# Side-chain replacements in a minibinder for a type III secretion protein

The target is a type III secretion system cytoplasmic protein from the Pseudomonas syringae group.

Target sequence: MAQTSAEVDRYLAGLETSLAELALGIARQVLGEIDERERLLRCTAQALAAFRQDQALTLHVPGTEVEGLRQHLAHAPLPLHSLSIGGDDQLEAGQARLGGPAGSVELGLEAQLDNLRRALLPLAEGDSR

Starting binder sequence: NDDESPETKLIKRIIKRALAFIKKALTLIQKNYLPDDIDSDNLKKIARRVRKTLKLIDEVTDGLP

In silico complex, binder last:
Amino acid sequence: MAQTSAEVDRYLAGLETSLAELALGIARQVLGEIDERERLLRCTAQALAAFRQDQALTLHVPGTEVEGLRQHLAHAPLPLHSLSIGGDDQLEAGQARLGGPAGSVELGLEAQLDNLRRALLPLAEGDSR
Amino acid sequence: NDDESPETKLIKRIIKRALAFIKKALTLIQKNYLPDDIDSDNLKKIARRVRKTLKLIDEVTDGLP
């Protein structure tokens, strides 16, 4: 047992990796039940809490989503910020980015899942990004 | 309890570690994606199942002294 301490640690790390993939599958199913605009607006509201109130921010979305999102925000604006909506032809459905002078935050579905993966597995393991 | 084998103690540590990890993952999902102000009936059902699962994890964990 003492001689296998490194083997136990390796086993536990592998188990945690497998459990993280299961948790990501559950999270993907949960996020798939949320209306996409609702998901984005909630995610944006959470991210805005990290920015100073006086920053001018742009929420970048696929061009086809811009008008619908502007109309929604005219009806139910997000608090605390001067927020503009911009189209970005490089973004695919389900991708979004909140940008400002201090940097940007990815708000798409895959970015949310990647954030969960990093919170569960703080050591870098996948680097295709 | 004092007669518990080293293998049994190791298995309990592995199970406790796995349950703690699953609890951390479900807690993050609940906090970030299933807030209390959900309007969707489907999301409400999912939130209820997550809450029940977290309770079960706590009960099982408490049973592994």

All structures and binding effects described here are predicted by computation; none has been measured in an experiment.

## L34P

The first variant replaces L34, in the loop between the binder's two helices, with proline, and it scores below the starting design. Neither version has a reliable placement on the target, so contacts cannot explain the difference. Proline restricts the backbone and may limit how the loop can turn. The starting sequence remains the working design.

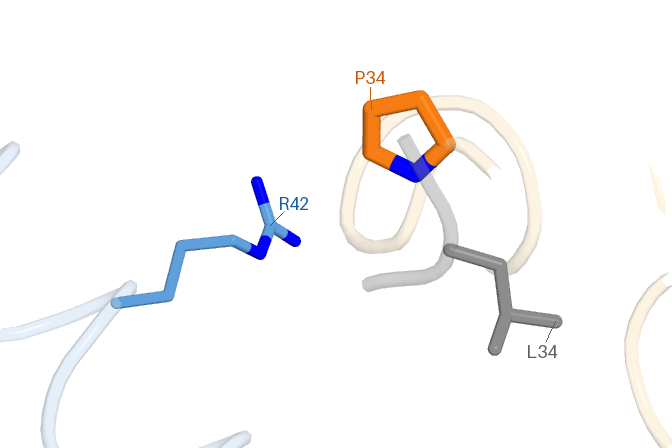
L34P near target R42, with the old binder laid onto the new pose, the old side chain in gray, the new one in orange and the target residue in blue. Each close-up shows one of several predicted models, with close polar atoms joined by dashes; the text goes by what most predictions agree on, which may be fewer bonds.

## I29S

Serine in place of I29, in the binder's first helix, is expected to hurt. The binder still has no well-defined position, so no particular contact can be blamed. Serine offers less hydrophobic surface than isoleucine and is less favorable in a helix, and either property could matter. The working design keeps I29.

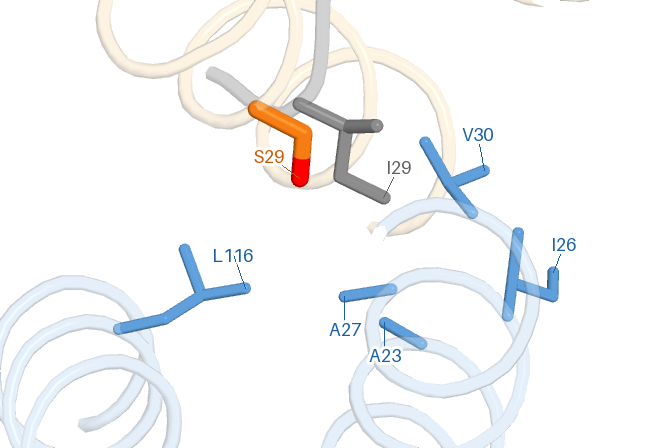
I29S with target residues A23, I26, A27, V30 and L116.

## R17N

Changing R17 of the binder's first helix to asparagine leaves predicted binding about the same. A long, positive side chain becomes a short, neutral one, but with the docking uncertain in both cases, the result says little about what this position needs. The replacement is set aside.

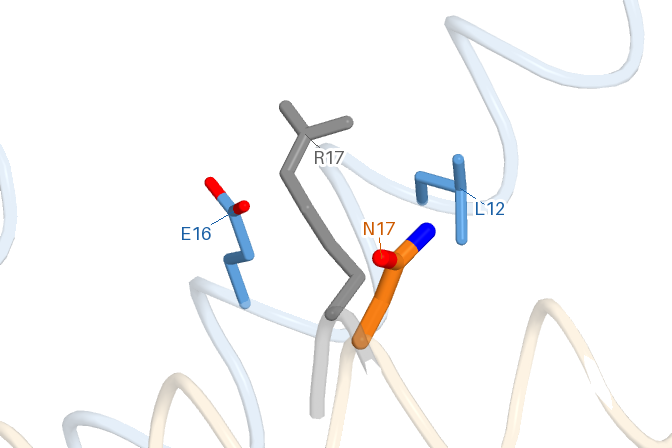
R17N beside target L12 and E16.

## L28Y

With tyrosine replacing L28 in the first helix, the binder is predicted to bind far better. For the first time it takes up a well-defined position, with Y28 lying against the target's helical residues L116 and A119.

Alanine's small side chain leaves room on a helix surface, and a broad aromatic ring plausibly covers this patch more fully than leucine can. That is an inference, since there are no dependable leucine contacts for comparison. L28Y enters the working design.

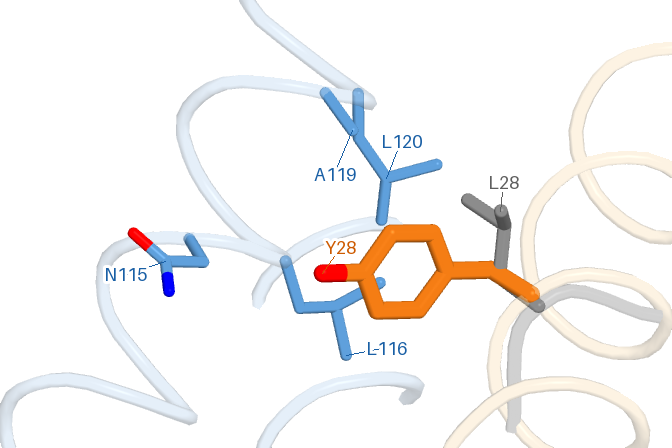
L28Y with target N115, L116, A119 and L120.

## I46V

I46V shortens a side chain in the binder's second helix by one carbon, and the modelled interface improves. Where isoleucine touches target V30, valine rests against target E33 and I34, and the binder as a whole shifts.

Binder I22 moves from target L19 to A23 and I26, while binder R17 takes up contact with L19. Binder I29 loses target I26, and binder Y33 loses target A27. The benefit may therefore come from a smaller side chain letting both helices settle differently, as much as from valine's own contacts. I46V is carried forward.

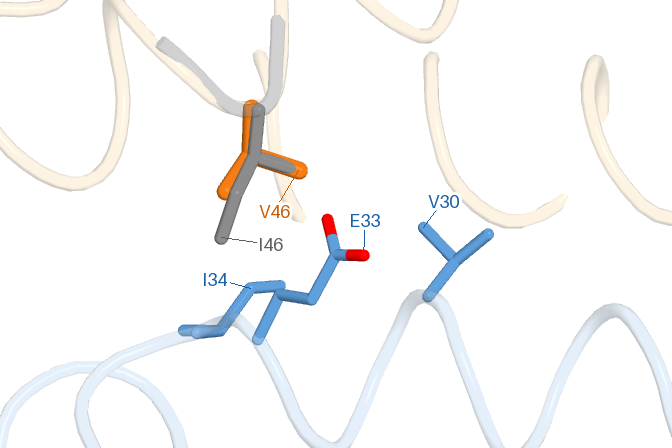
I46V with target V30, E33 and I34, the old binder superimposed on the new pose.

## F21Y

Tyrosine in place of F21, in the binder's first helix, scores level with the working design. Phenylalanine sits among target E16, L19, A20, L120 and L121. Tyrosine keeps these neighbors except L121 and adds a hydrogen bond to E16. A new hydrogen bond need not bring a net gain, because both partners must give up interactions with water to form it. The working design is unchanged.

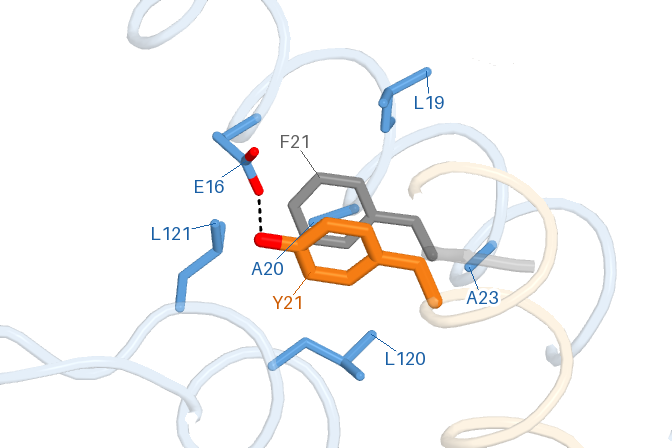
F21Y among target E16, L19, A20, A23, L120 and L121.

## G63A

G63A, near the end of the binder's second helix, is predicted to be harmless but of no benefit. Neither residue makes lasting contact with the target. Alanine generally favors a helix more than glycine does, but any such advantage fails to show here, and G63 stays.

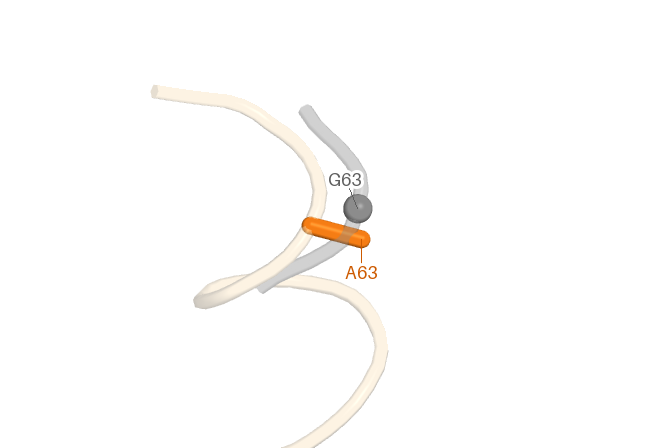
G63A, with no target residue close enough to be drawn.

## F21Y and R49K

This variant pairs F21Y in the first helix with R49K in the second, and it is predicted to bind about as well as the working design. Binder Y21 again forms a hydrogen bond to target E16 and loses L121. Lysine preserves the salt bridge that binder R49 makes with target E33, while binder I14 loses touch with target L12.

Since F21Y alone is neutral, either positive side chain appears adequate at position 49. Neither replacement is adopted.

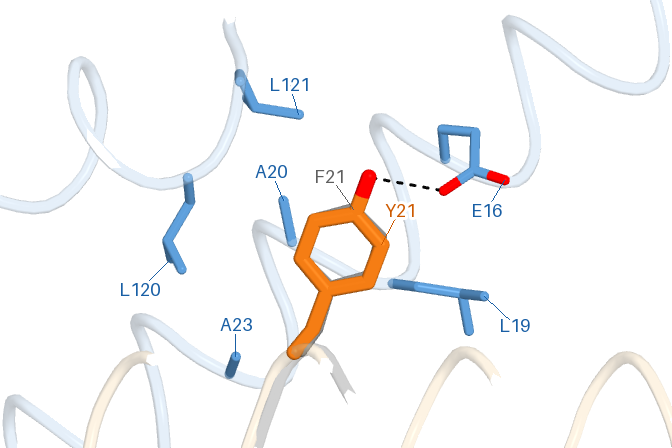
F21Y with target E16, L19, A20, A23, L120 and L121 around it.

## A25I

When A25 in the binder's first helix becomes isoleucine, the modelled interface deteriorates sharply. Alanine touches target A23 and L116, and isoleucine reaches L24, A27 and L120 as well. Binder N32 also gains a hydrogen bond to target Q46.

The neighbors lose ground, however. Binder F21 parts from target L121, binder I22 parts from target A23, and binder K24 loses its hydrogen bond to the backbone of target A119. In this sequence, the added bulk may disturb the seating of the helix, so more contacts at one position do not ensure a better interface. The working design retains alanine.

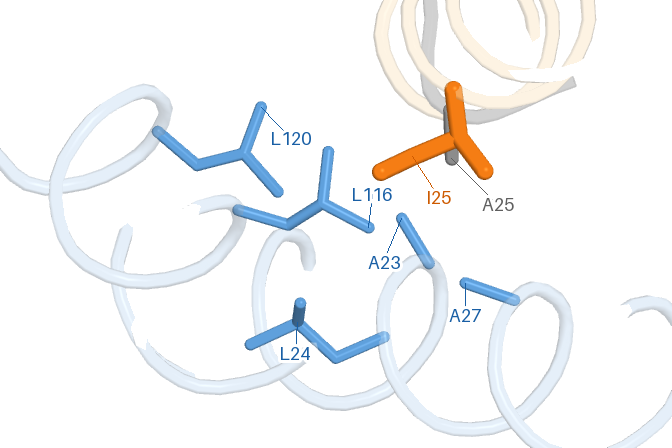
A25I with target A23, L24, A27, L116 and L120.

## F21Y and A25I

Made together in the first helix, F21Y and A25I score far below the working design. Binder Y21 forms its hydrogen bond to target E16, and I25 makes the same expanded contacts as before. The link from binder I22 to target A23 disappears again, as does that from binder K24 to target A119, and binder I14 loses target L12. Tyrosine evidently does not compensate for isoleucine here, and the pair is discarded.

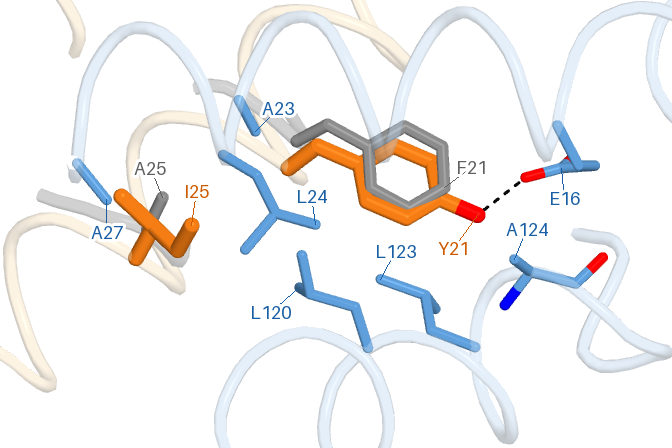
F21Y and A25I with target E16, A23, L24, A27, L120, L123 and A124.

## I38D

Aspartate at the binder's loop position I38 is predicted to be harmful. Isoleucine only grazes target R42, and aspartate, despite its complementary charge, forms no salt bridge there or any other persistent contact. A new contact between binder L10 and target Y11 does not offset the change.

These small differences explain the result poorly. One possibility is that another negative charge unsettles a loop already rich in aspartate. I38 is retained.

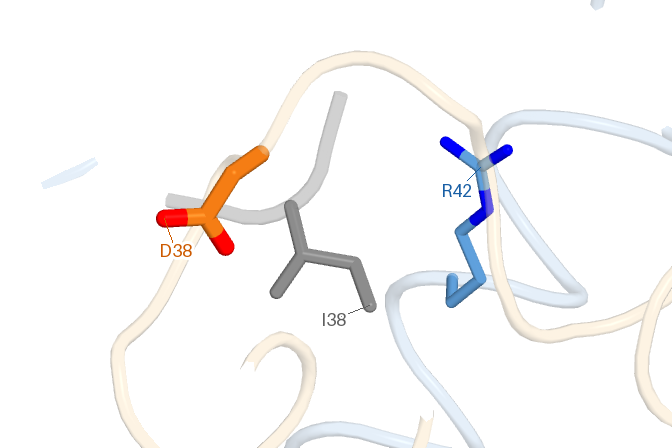
I38D near target R42.

## K24L

Replacing K24 in the first helix with leucine is expected neither to help nor to hurt. Leucine keeps lysine's contact with target L120 but cannot make its hydrogen bond to the backbone of target A119. Binder F21 also loses target L121.

The hydrogen bond thus seems dispensable, at least when a hydrophobic residue takes over, and its loss alone is unlikely to explain the A25I results. K24L is not carried forward.

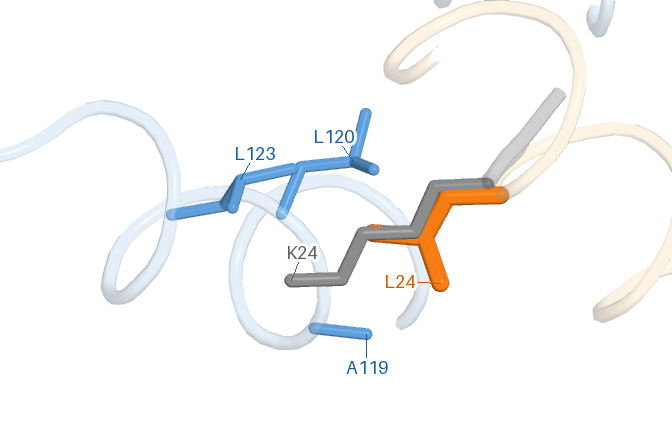
K24L beside target A119, L120 and L123.

## I29A

Trimmed from isoleucine to alanine at position 29 of the first helix, the binder is predicted to bind far worse. I29 nestles against target A27, V30 and L31, whereas the alanine variant has no reliable docking position at all. A methyl group is probably too small to cover this hydrophobic patch, which suggests that I29 is an anchor. It stays in the working design.

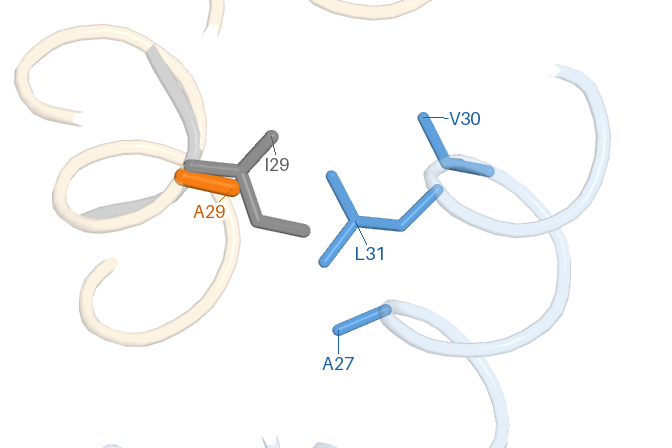
I29A with target A27, V30 and L31.

## F21Y and K24V

F21Y and K24V, about one turn apart in the first helix, together score above the working design. Binder V24 keeps the contact with target L120 and gives up the hydrogen bond to A119. Binder Y21 bonds to target E16 and exchanges L121 for L123. Binder A20 and R17 also close in on target L123, with R17 leaving target L19 and forming a hydrogen bond to the L123 backbone.

Because F21Y alone is neutral, valine makes the difference when tyrosine is present, although whether it would help beside F21 is untested. Its compact side chain may allow the helix to gather around target L123. Both replacements join the working design.

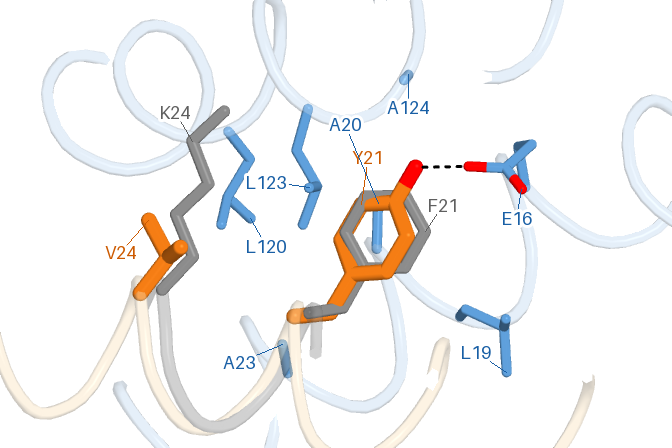
F21Y and K24V with target E16, L19, A20, A23, L120, L123 and A124.

## R13S and I29E

The first-helix replacements R13S and I29E are together expected to hurt severely. In the working design, binder R13 forms a salt bridge with target D9, and binder I29 covers target A27, V30 and L31. The variant can no longer be placed on the target with confidence.

Serine cannot supply the salt bridge, and glutamate would bring a charge onto a hydrophobic surface. The earlier results at position 29 make I29E a likely contributor, but this variant cannot separate the two effects. Neither replacement is kept.

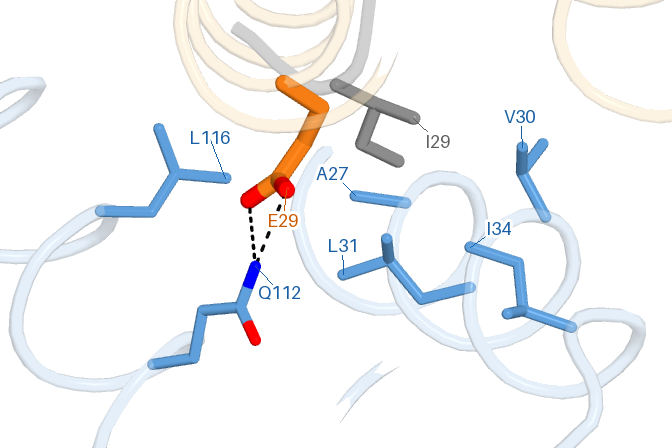
I29E with target A27, V30, L31, I34, Q112 and L116.

## A25I alongside Y21 and V24

A25I, now made in a first helix that carries Y21 and V24, scores about the same as the working design. Alanine here touches only target L116, while isoleucine adds A23, A27 and L120. Binder V24 gains target A119, and binder I22 once more loses target A23.

This variant differs from the earlier F21Y and A25I pair only at position 24, so tolerance of isoleucine appears to depend on that neighbor. Valine may permit a seating that accommodates the extra bulk where lysine does not. With no predicted gain, A25 remains.

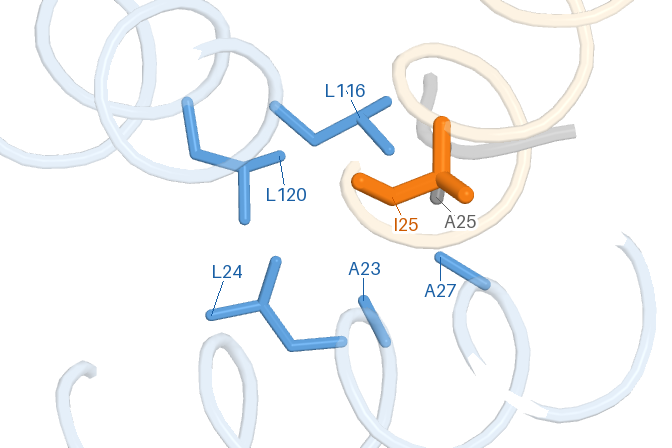
A25I among target A23, L24, A27, L116 and L120.

## What the target favors

The best design overall carries F21Y, K24V, L28Y and I46V. It is predicted to bind far better than the starting design, and its interface is modelled with confidence.

Final binder sequence: NDDESPETKLIKRIIKRALAYIKVALTYIQKNYLPDDIDSDNLKKVARRVRKTLKLIDEVTDGLP

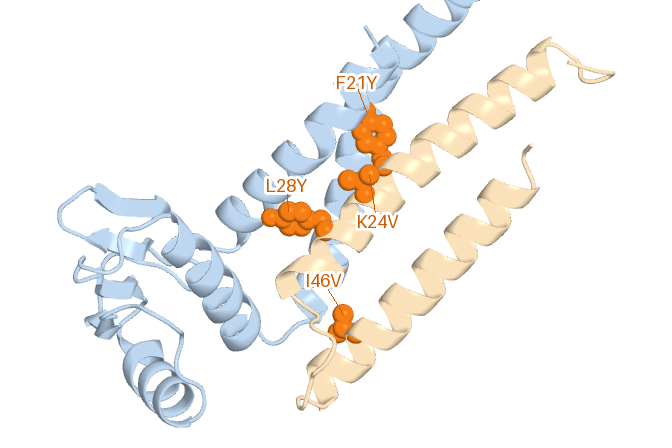
The whole final complex, with the target in pale blue, the binder in pale orange and the side chains that differ from the start as orange spheres.

The predictions favor a hydrophobic face on the binder's first helix. Its best-supported features are tyrosine at 28, against target N115, L116 and A119, and isoleucine at 29, against target A27, V30 and L31. Tyrosine at 21 combined with a compact valine at 24 extends this face over target L120 and L123, and alanine suffices at 25. On the second helix, valine is preferred to isoleucine at 46, beside target E33 and I34.

Polar contacts border this core. Positive side chains meet the target's acidic residues: binder R13 pairs with D9, R17 with E16 and D127, and R49 with E33, where lysine also appears to serve. Binder N32, Y33 and N42 add hydrogen bonds, though no variant tests their importance.

The predictions argue against small or polar residues at 29, aspartate at 38 and, on the evidence of an uncertain complex, proline at 34. They also disfavor isoleucine at 25 while lysine occupies 24, so side-chain size on this face is best judged together with the neighboring residues.